Scientist: The target is a type II toxin-antitoxin system RelE/ParE family toxin: MSFKIKFSKNLEEILRRLKRKDYALFLRIQKKIIQISNSDEVSIQHFKNLRGDLSNYKRVHIGHFVLLFRVEGNTIIFEDFRHHDKAYQR

The starting nanobody, numbered sequentially along its chain, is: QVQLQESGGGLVQAGGSLRLSCTTSGFTSNQYFISWFRQAPGEEREFVGAIYVYLGLTDYADSVEGRFTISRDNAKNTFYLQMNSLKTEDTAVYYCARILNDGGRRSNPRGVDVWGQGTQVTVSS

Colleague: Every structure and effect described here comes from a computed prediction of the interface, not from measurement.

Scientist: The first trial is R105H. In the binder's CDR3, Arg105 rests against target Ser2 and hydrogen-bonds to its backbone. Does histidine undermine what the starting design already does well?

Colleague: Yes, it is predicted to undermine it, so the start remains the running best. The histidine cannot be placed reliably, which leaves no contacts to explain the decline.

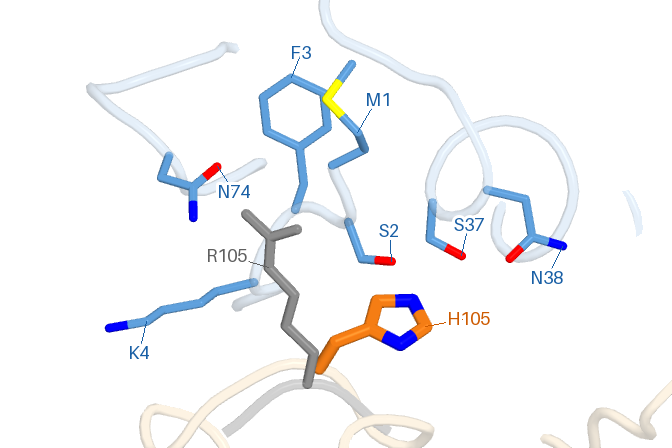
Close-up of R105H, with the old side chain gray, the new one orange and target residues blue, including Met1, Ser2, Phe3 and Lys4. Dashes in these pictures mark polar contacts in a single prediction; the description keeps to bonds found in a majority of the models.

Scientist: In CDR1, Gln31 only grazes target Glu12. Could Q31R give the binder a tighter hold?

Colleague: Yes, a tighter hold is predicted, and the mutation is kept. Arg31 forms a salt bridge with Glu12, on a target helix. Binder Tyr52 also gains a hydrogen bond to Glu12, and binder Leu57 reaches target Ile33 and Ile34, although CDR3 loses bonds to target Ile5 and Ser37. Pairing opposite charges probably drives the gain.

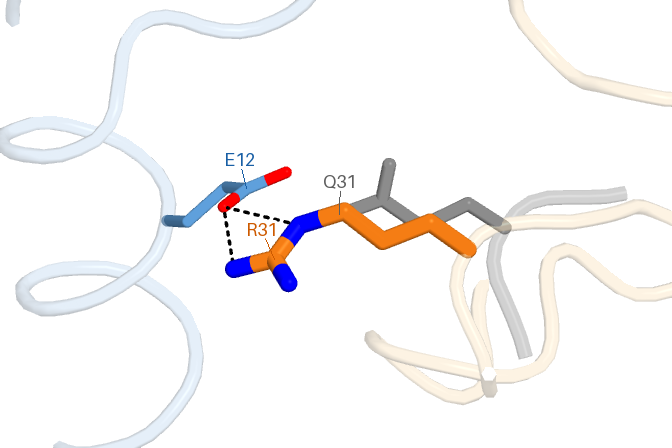
Close-up of Q31R with target Glu12.

Scientist: Ser107 in CDR3 makes only faint contact with target Ser2. Does S107D reduce the binder's affinity?

Colleague: No, it raises the predicted affinity and joins the running best. Asp107 lies against target Met1 and Ser2, hydrogen-bonding to both the backbone and the side chain of Ser2. Binder Arg106 also regains its bond to target Ser37. A carboxylate can accept several hydrogen bonds, which likely suits the donors at the target's N-terminal end.

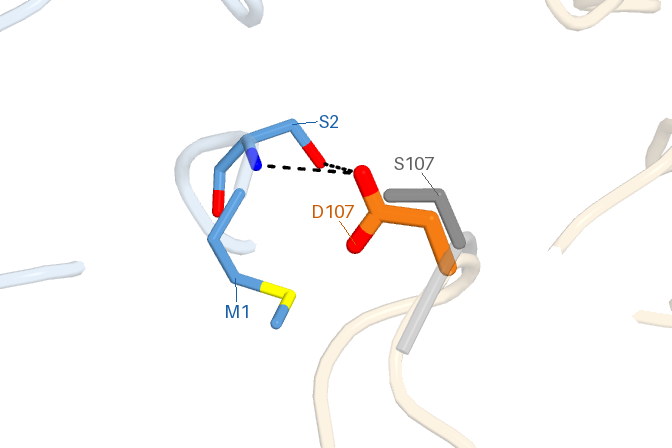
Close-up of S107D with target Met1 and Ser2.

Scientist: Gly56 in CDR2 just brushes target Lys19 and Gln30. If G56Y were adopted, would it be worth keeping?

Colleague: No, predicted binding declines with it. Tyr56 leans on Lys19 and its backbone bonds to Gln30, but its neighbours give up contacts. Binder Leu55 loses its packing with target Arg16 and its backbone bond to Lys19, and binder Thr58 loses its backbone bond to Gln30. The added side chain seems to disturb how the loop sits.

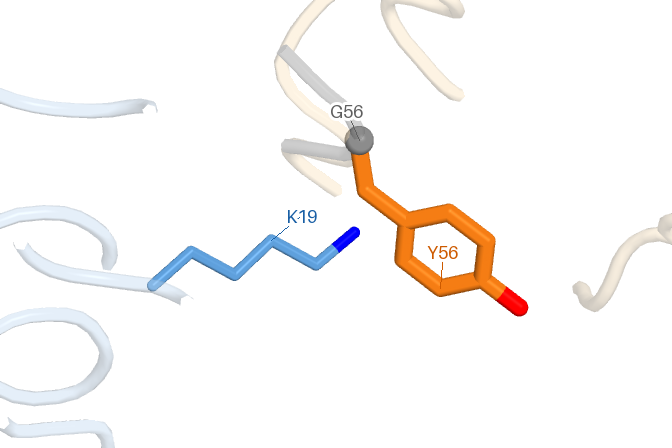
Close-up of G56Y with target Lys19.

Scientist: Evaluate G56H, at that same lightly touching glycine, against the running best.

Colleague: It probably underperforms, so glycine stays. His56 hardly engages target Lys19 or Gln30, and binder Leu55 and Thr58 lose the same contacts as with tyrosine. The loop appears to pay a similar price with nothing in return.

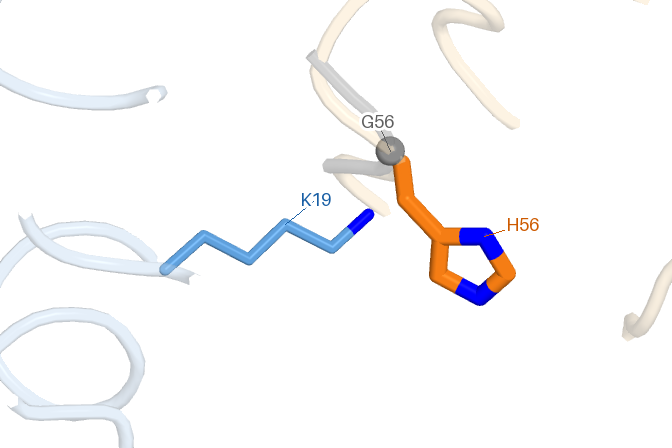
Close-up of G56H with target Lys19.

Scientist: Tyr52 in CDR2 sits against target Phe7. Does Y52K undermine what the running best does well?

Colleague: Yes, severely, according to the prediction. The variant has no dependable pose, so its contacts are unknown. A plausible reading is that a flexible, charged lysine cannot replace the broad aromatic surface that tyrosine offers to Phe7 on the target's strand.

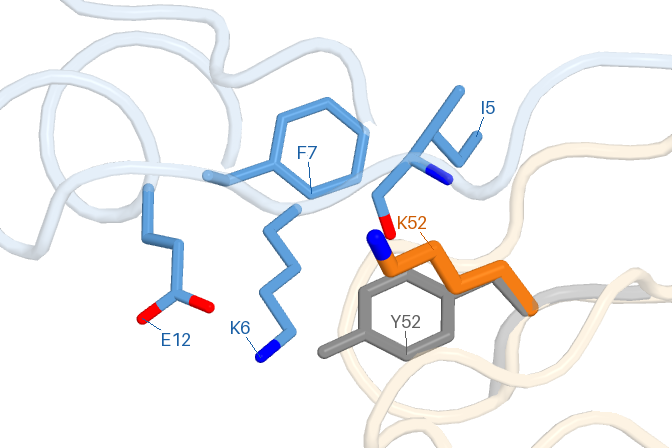
Close-up of Y52K, laid onto the earlier design's pose, with target Ile5, Lys6, Phe7 and Glu12.

Scientist: Leu55 in CDR2 nestles among target Phe7, Glu12, Leu15 and Arg16, and its backbone bonds to Lys19. Could L55R tighten the hold?

Colleague: No, the modelled hold is far looser, and the mutation is dropped. Where the arginine would sit is uncertain. Although Glu12 is close, a long, charged side chain probably fits poorly against nonpolar Phe7 and Leu15, and target Arg16 may repel it.

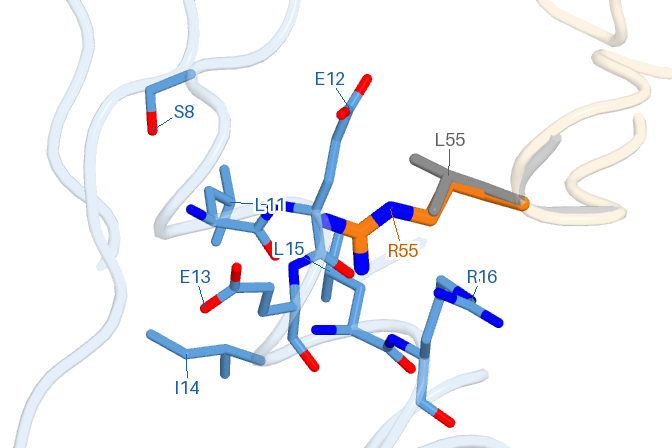
Close-up of L55R, laid onto the earlier design's pose, with target residues including Glu12, Leu15 and Arg16.

Scientist: Phe33 in CDR1 presses against target Ile5. Does F33Y reduce affinity?

Colleague: Yes, it reduces the computed affinity, so phenylalanine stays. Tyr33 keeps only a marginal contact with Ile5, and binder Asp107 and Asn108 both lose their packing with target Met1. The extra hydroxyl may be hard to accommodate beside a hydrophobic side chain, nudging the ring away.

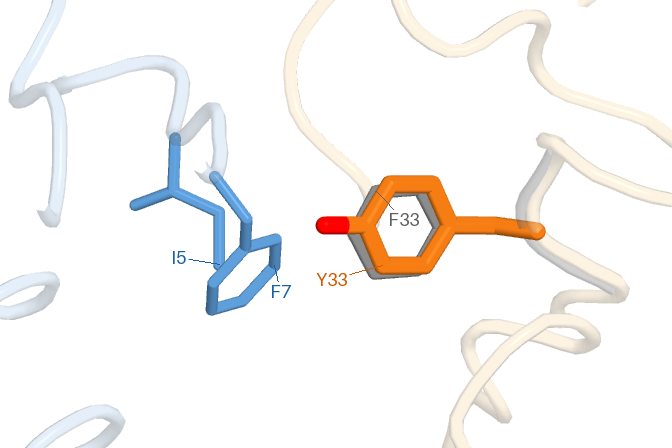
Close-up of F33Y with target Ile5 and Phe7.

Scientist: In the running best, Arg105 contacts target Met1 and Lys4 and bonds to the backbone of Ser2. Would R105K be worth keeping for binding?

Colleague: No, binding is expected to decline. Lys105 retains only the Lys4 contact, and other losses include binder Asp107's packing with Met1. Since lysine preserves the charge, and histidine also falls short, the position probably depends on arginine's reach and its hydrogen-bonding guanidinium group.

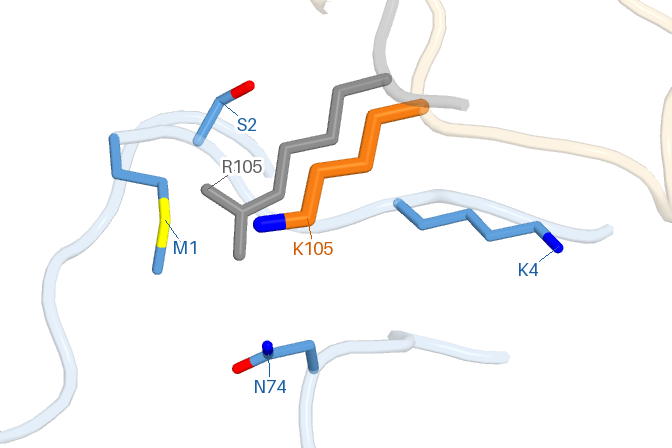
Close-up of R105K with target Met1, Ser2, Lys4 and Asn74.

Scientist: Gly103 in CDR3 makes a hydrogen bond from its backbone to target Lys4. How does G103R compare with the running best?

Colleague: It probably outperforms it, and is carried forward. Arg103 loses that bond and only skims Lys4, while binder Asn101 regains a hydrogen bond to the backbone of target Ile5. The arginine's own contacts don't explain the gain. It may act indirectly, by changing how CDR3 lies along the target's strand.

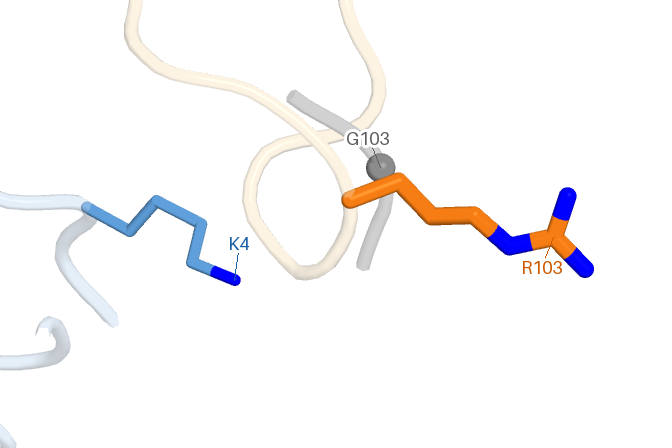
Close-up of G103R with target Lys4.

Scientist: Back to binder Leu55, which touches target Phe7, Glu12, Leu15 and Arg16, with a backbone bond to Lys19. Does L55I undermine that arrangement?

Colleague: No, it is predicted to build on it, giving a new running best. Ile55 keeps Phe7, Glu12 and Leu15, gives up the Arg16 and Lys19 contacts, and takes over target Phe26 from binder Leu57. Binder Tyr54 gains packing and a hydrogen bond with target Glu13. Unlike arginine, isoleucine keeps the position hydrophobic, and its different branching likely fits this patch better than leucine's.

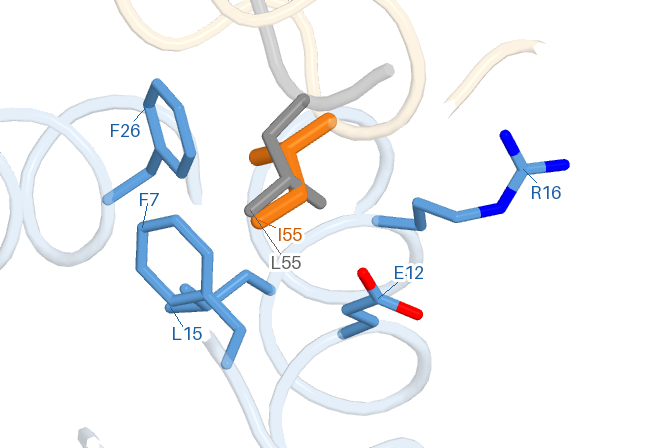
Close-up of L55I with target Phe7, Glu12, Leu15, Arg16 and Phe26.

Scientist: The backbone of binder Gly56 now hydrogen-bonds to target Lys19. Could G56W give a tighter hold?

Colleague: No, a much looser hold is predicted. Trp56 lies against Lys19, and its backbone bonds to target Gln30 instead. Despite some added packing elsewhere, binder Ile55 loses target Phe26, binder Tyr54 stops packing with target Glu13, and binder Thr58 loses its bond to Gln30. Again, replacing glycine seems to unsettle the surrounding loop.

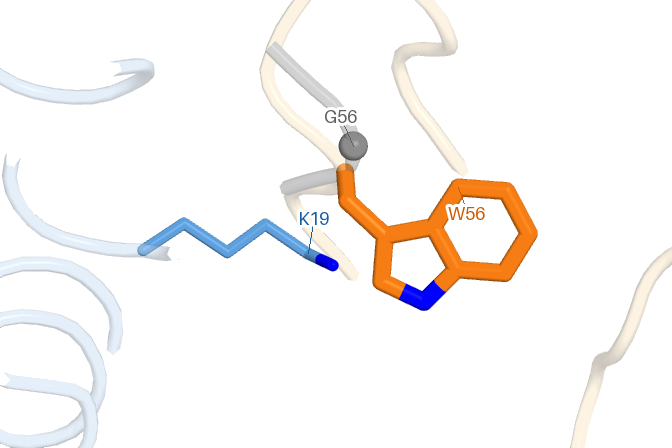
Close-up of G56W with target Lys19.

Scientist: Does G56R, replacing the same glycine bonded to target Lys19, reduce affinity?

Colleague: Yes, predicted affinity drops sharply. Arg56 keeps the backbone bond, but contacts around target Arg16 rearrange and binder Ile55 again loses target Phe26. Preserving the bond is apparently not enough. Repulsion from Lys19 could contribute, but cannot explain why uncharged replacements also fare poorly.

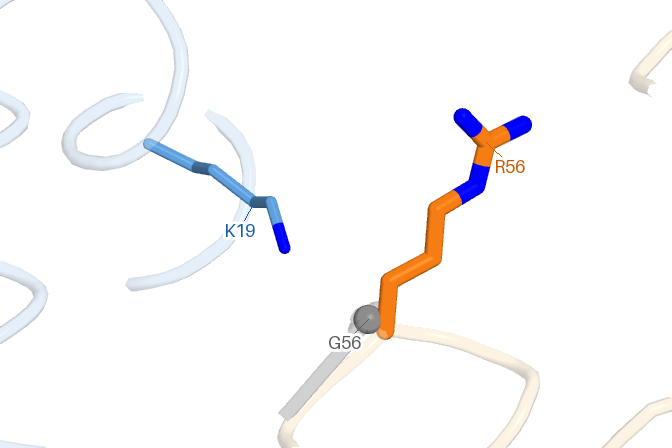
Close-up of G56R with target Lys19.

Scientist: G56A adds just a methyl group to that glycine beside target Lys19. If adopted, would it be worth keeping?

Colleague: No, modelled binding declines steeply. Ala56 touches Lys19 but lacks the backbone bond. Binder Leu57 picks up target Ile34, while binder Tyr54 and Ile55 lose their packing with target Glu13 and Phe26, respectively. When even a methyl is this costly, bulk alone is an unlikely cause. The loop may need a backbone shape that only glycine adopts easily.

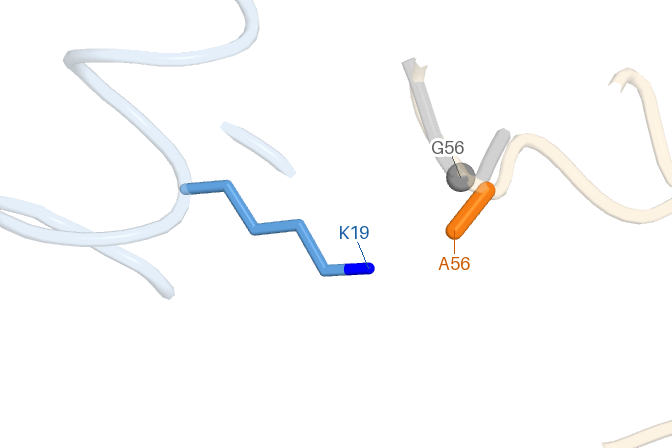
Close-up of G56A with target Lys19.

Scientist: Asp107 in CDR3 currently hydrogen-bonds to target Ser2. Evaluate D107Y against the running best.

Colleague: It probably underperforms by a wide margin, so aspartate stays. Tyr107 scarcely meets Ser2, and binder Asn101 loses its bond to the backbone of target Ile5. Together with the serine comparison, this suggests that a compact carboxylate serves here better than a hydroxyl, whether on a short side chain or a large ring.

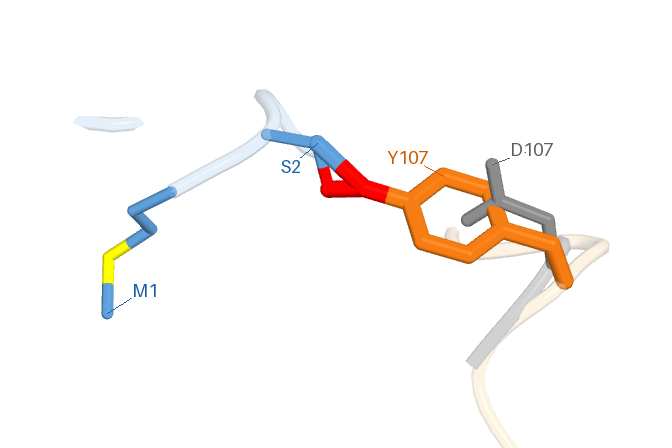
Close-up of D107Y with target Met1 and Ser2.

Scientist: Leu57 in CDR2 is tucked against target Phe7, Gln30 and Ile33. Does L57F undermine what the running best does well?

Colleague: Yes, in the prediction it does, and leucine is retained. Phe57 keeps those partners and adds target Leu15 and Phe26, while binder Tyr54 loses its packing with target Glu13. The contacts don't readily explain the decline. The ring may crowd a patch that binder Ile55 already fills, so touching more residues need not mean fitting better.

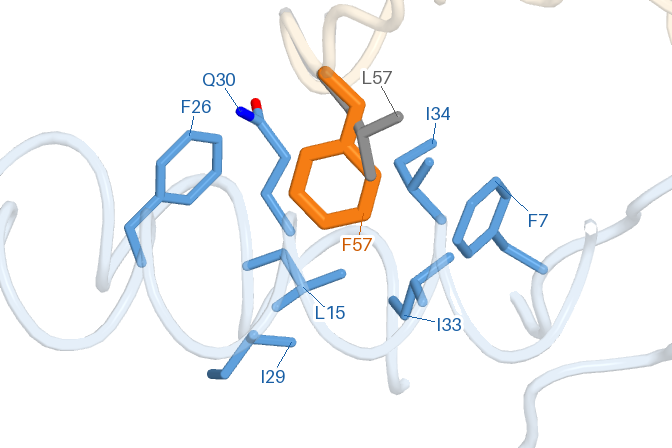
Close-up of L57F with target residues including Phe7, Leu15, Phe26, Gln30 and Ile33.

Scientist: Binder Gly56 still has its backbone bond to target Lys19. Could G56T tighten the hold?

Colleague: No, the computed hold is looser, and glycine remains. Thr56 trades that bond for packing against Lys19. Despite a few new contacts, binder Tyr54 loses its backbone bond to target Arg16 and its packing with Glu13, and binder Arg31 stops packing against target Glu12. Threonine costs less than the smaller alanine, which again points to a preference for glycine itself more than a simple size limit.

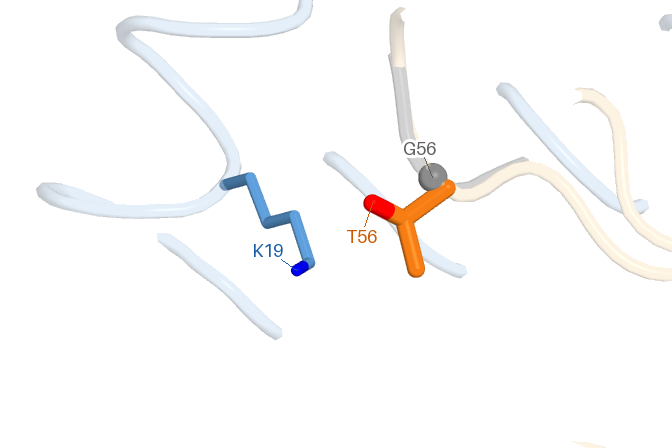
Close-up of G56T with target Lys19.

Scientist: Which design ranks best overall?

Colleague: The one carrying Q31R, L55I, G103R and S107D, which is predicted to bind far better than the start and has a confidently modelled interface: QVQLQESGGGLVQAGGSLRLSCTTSGFTSNRYFISWFRQAPGEEREFVGAIYVYIGLTDYADSVEGRFTISRDNAKNTFYLQMNSLKTEDTAVYYCARILNDRGRRDNPRGVDVWGQGTQVTVSS

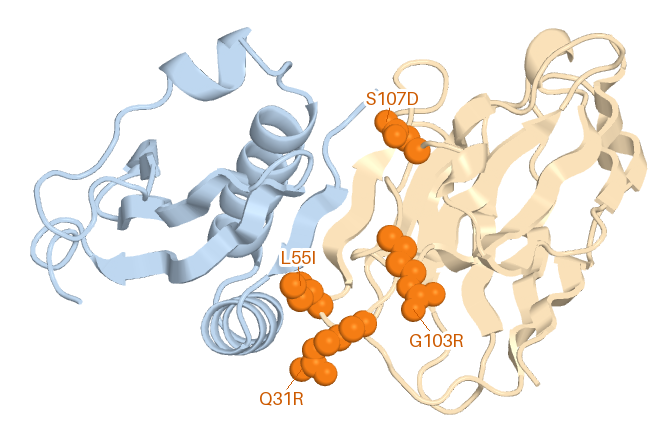
The whole final complex, with the target pale blue, the binder pale orange and the side chains that differ from the start as orange spheres.

Scientist: What does this target want from a binder?

Colleague: The predictions favor a closely fitted hydrophobic centre. Binder Tyr52, Ile55 and Leu57 gather around target Phe7, with the aliphatic pair extending to target Leu15, Phe26 and Ile33, while binder Phe33 covers target Ile5. Within CDR2, glycine at 56 outranks every replacement tried.

Around that centre, they favor specific polar partners: binder Arg31 for the charge of target Glu12, and binder Arg105 and Asp107 for hydrogen bonds to target Ser2. Arginine at binder position 103 helps too, perhaps indirectly. Binder Tyr54, Thr58, Asn101 and Arg106 supply further hydrogen bonds, though no trial tests them directly.

On the binder, the predictions argue most strongly against lysine at 52, arginine at 55, tyrosine at 107 and giving up Gly56. They also disfavor an added hydroxyl at 33, a phenyl ring at 57, and lysine or histidine in place of Arg105.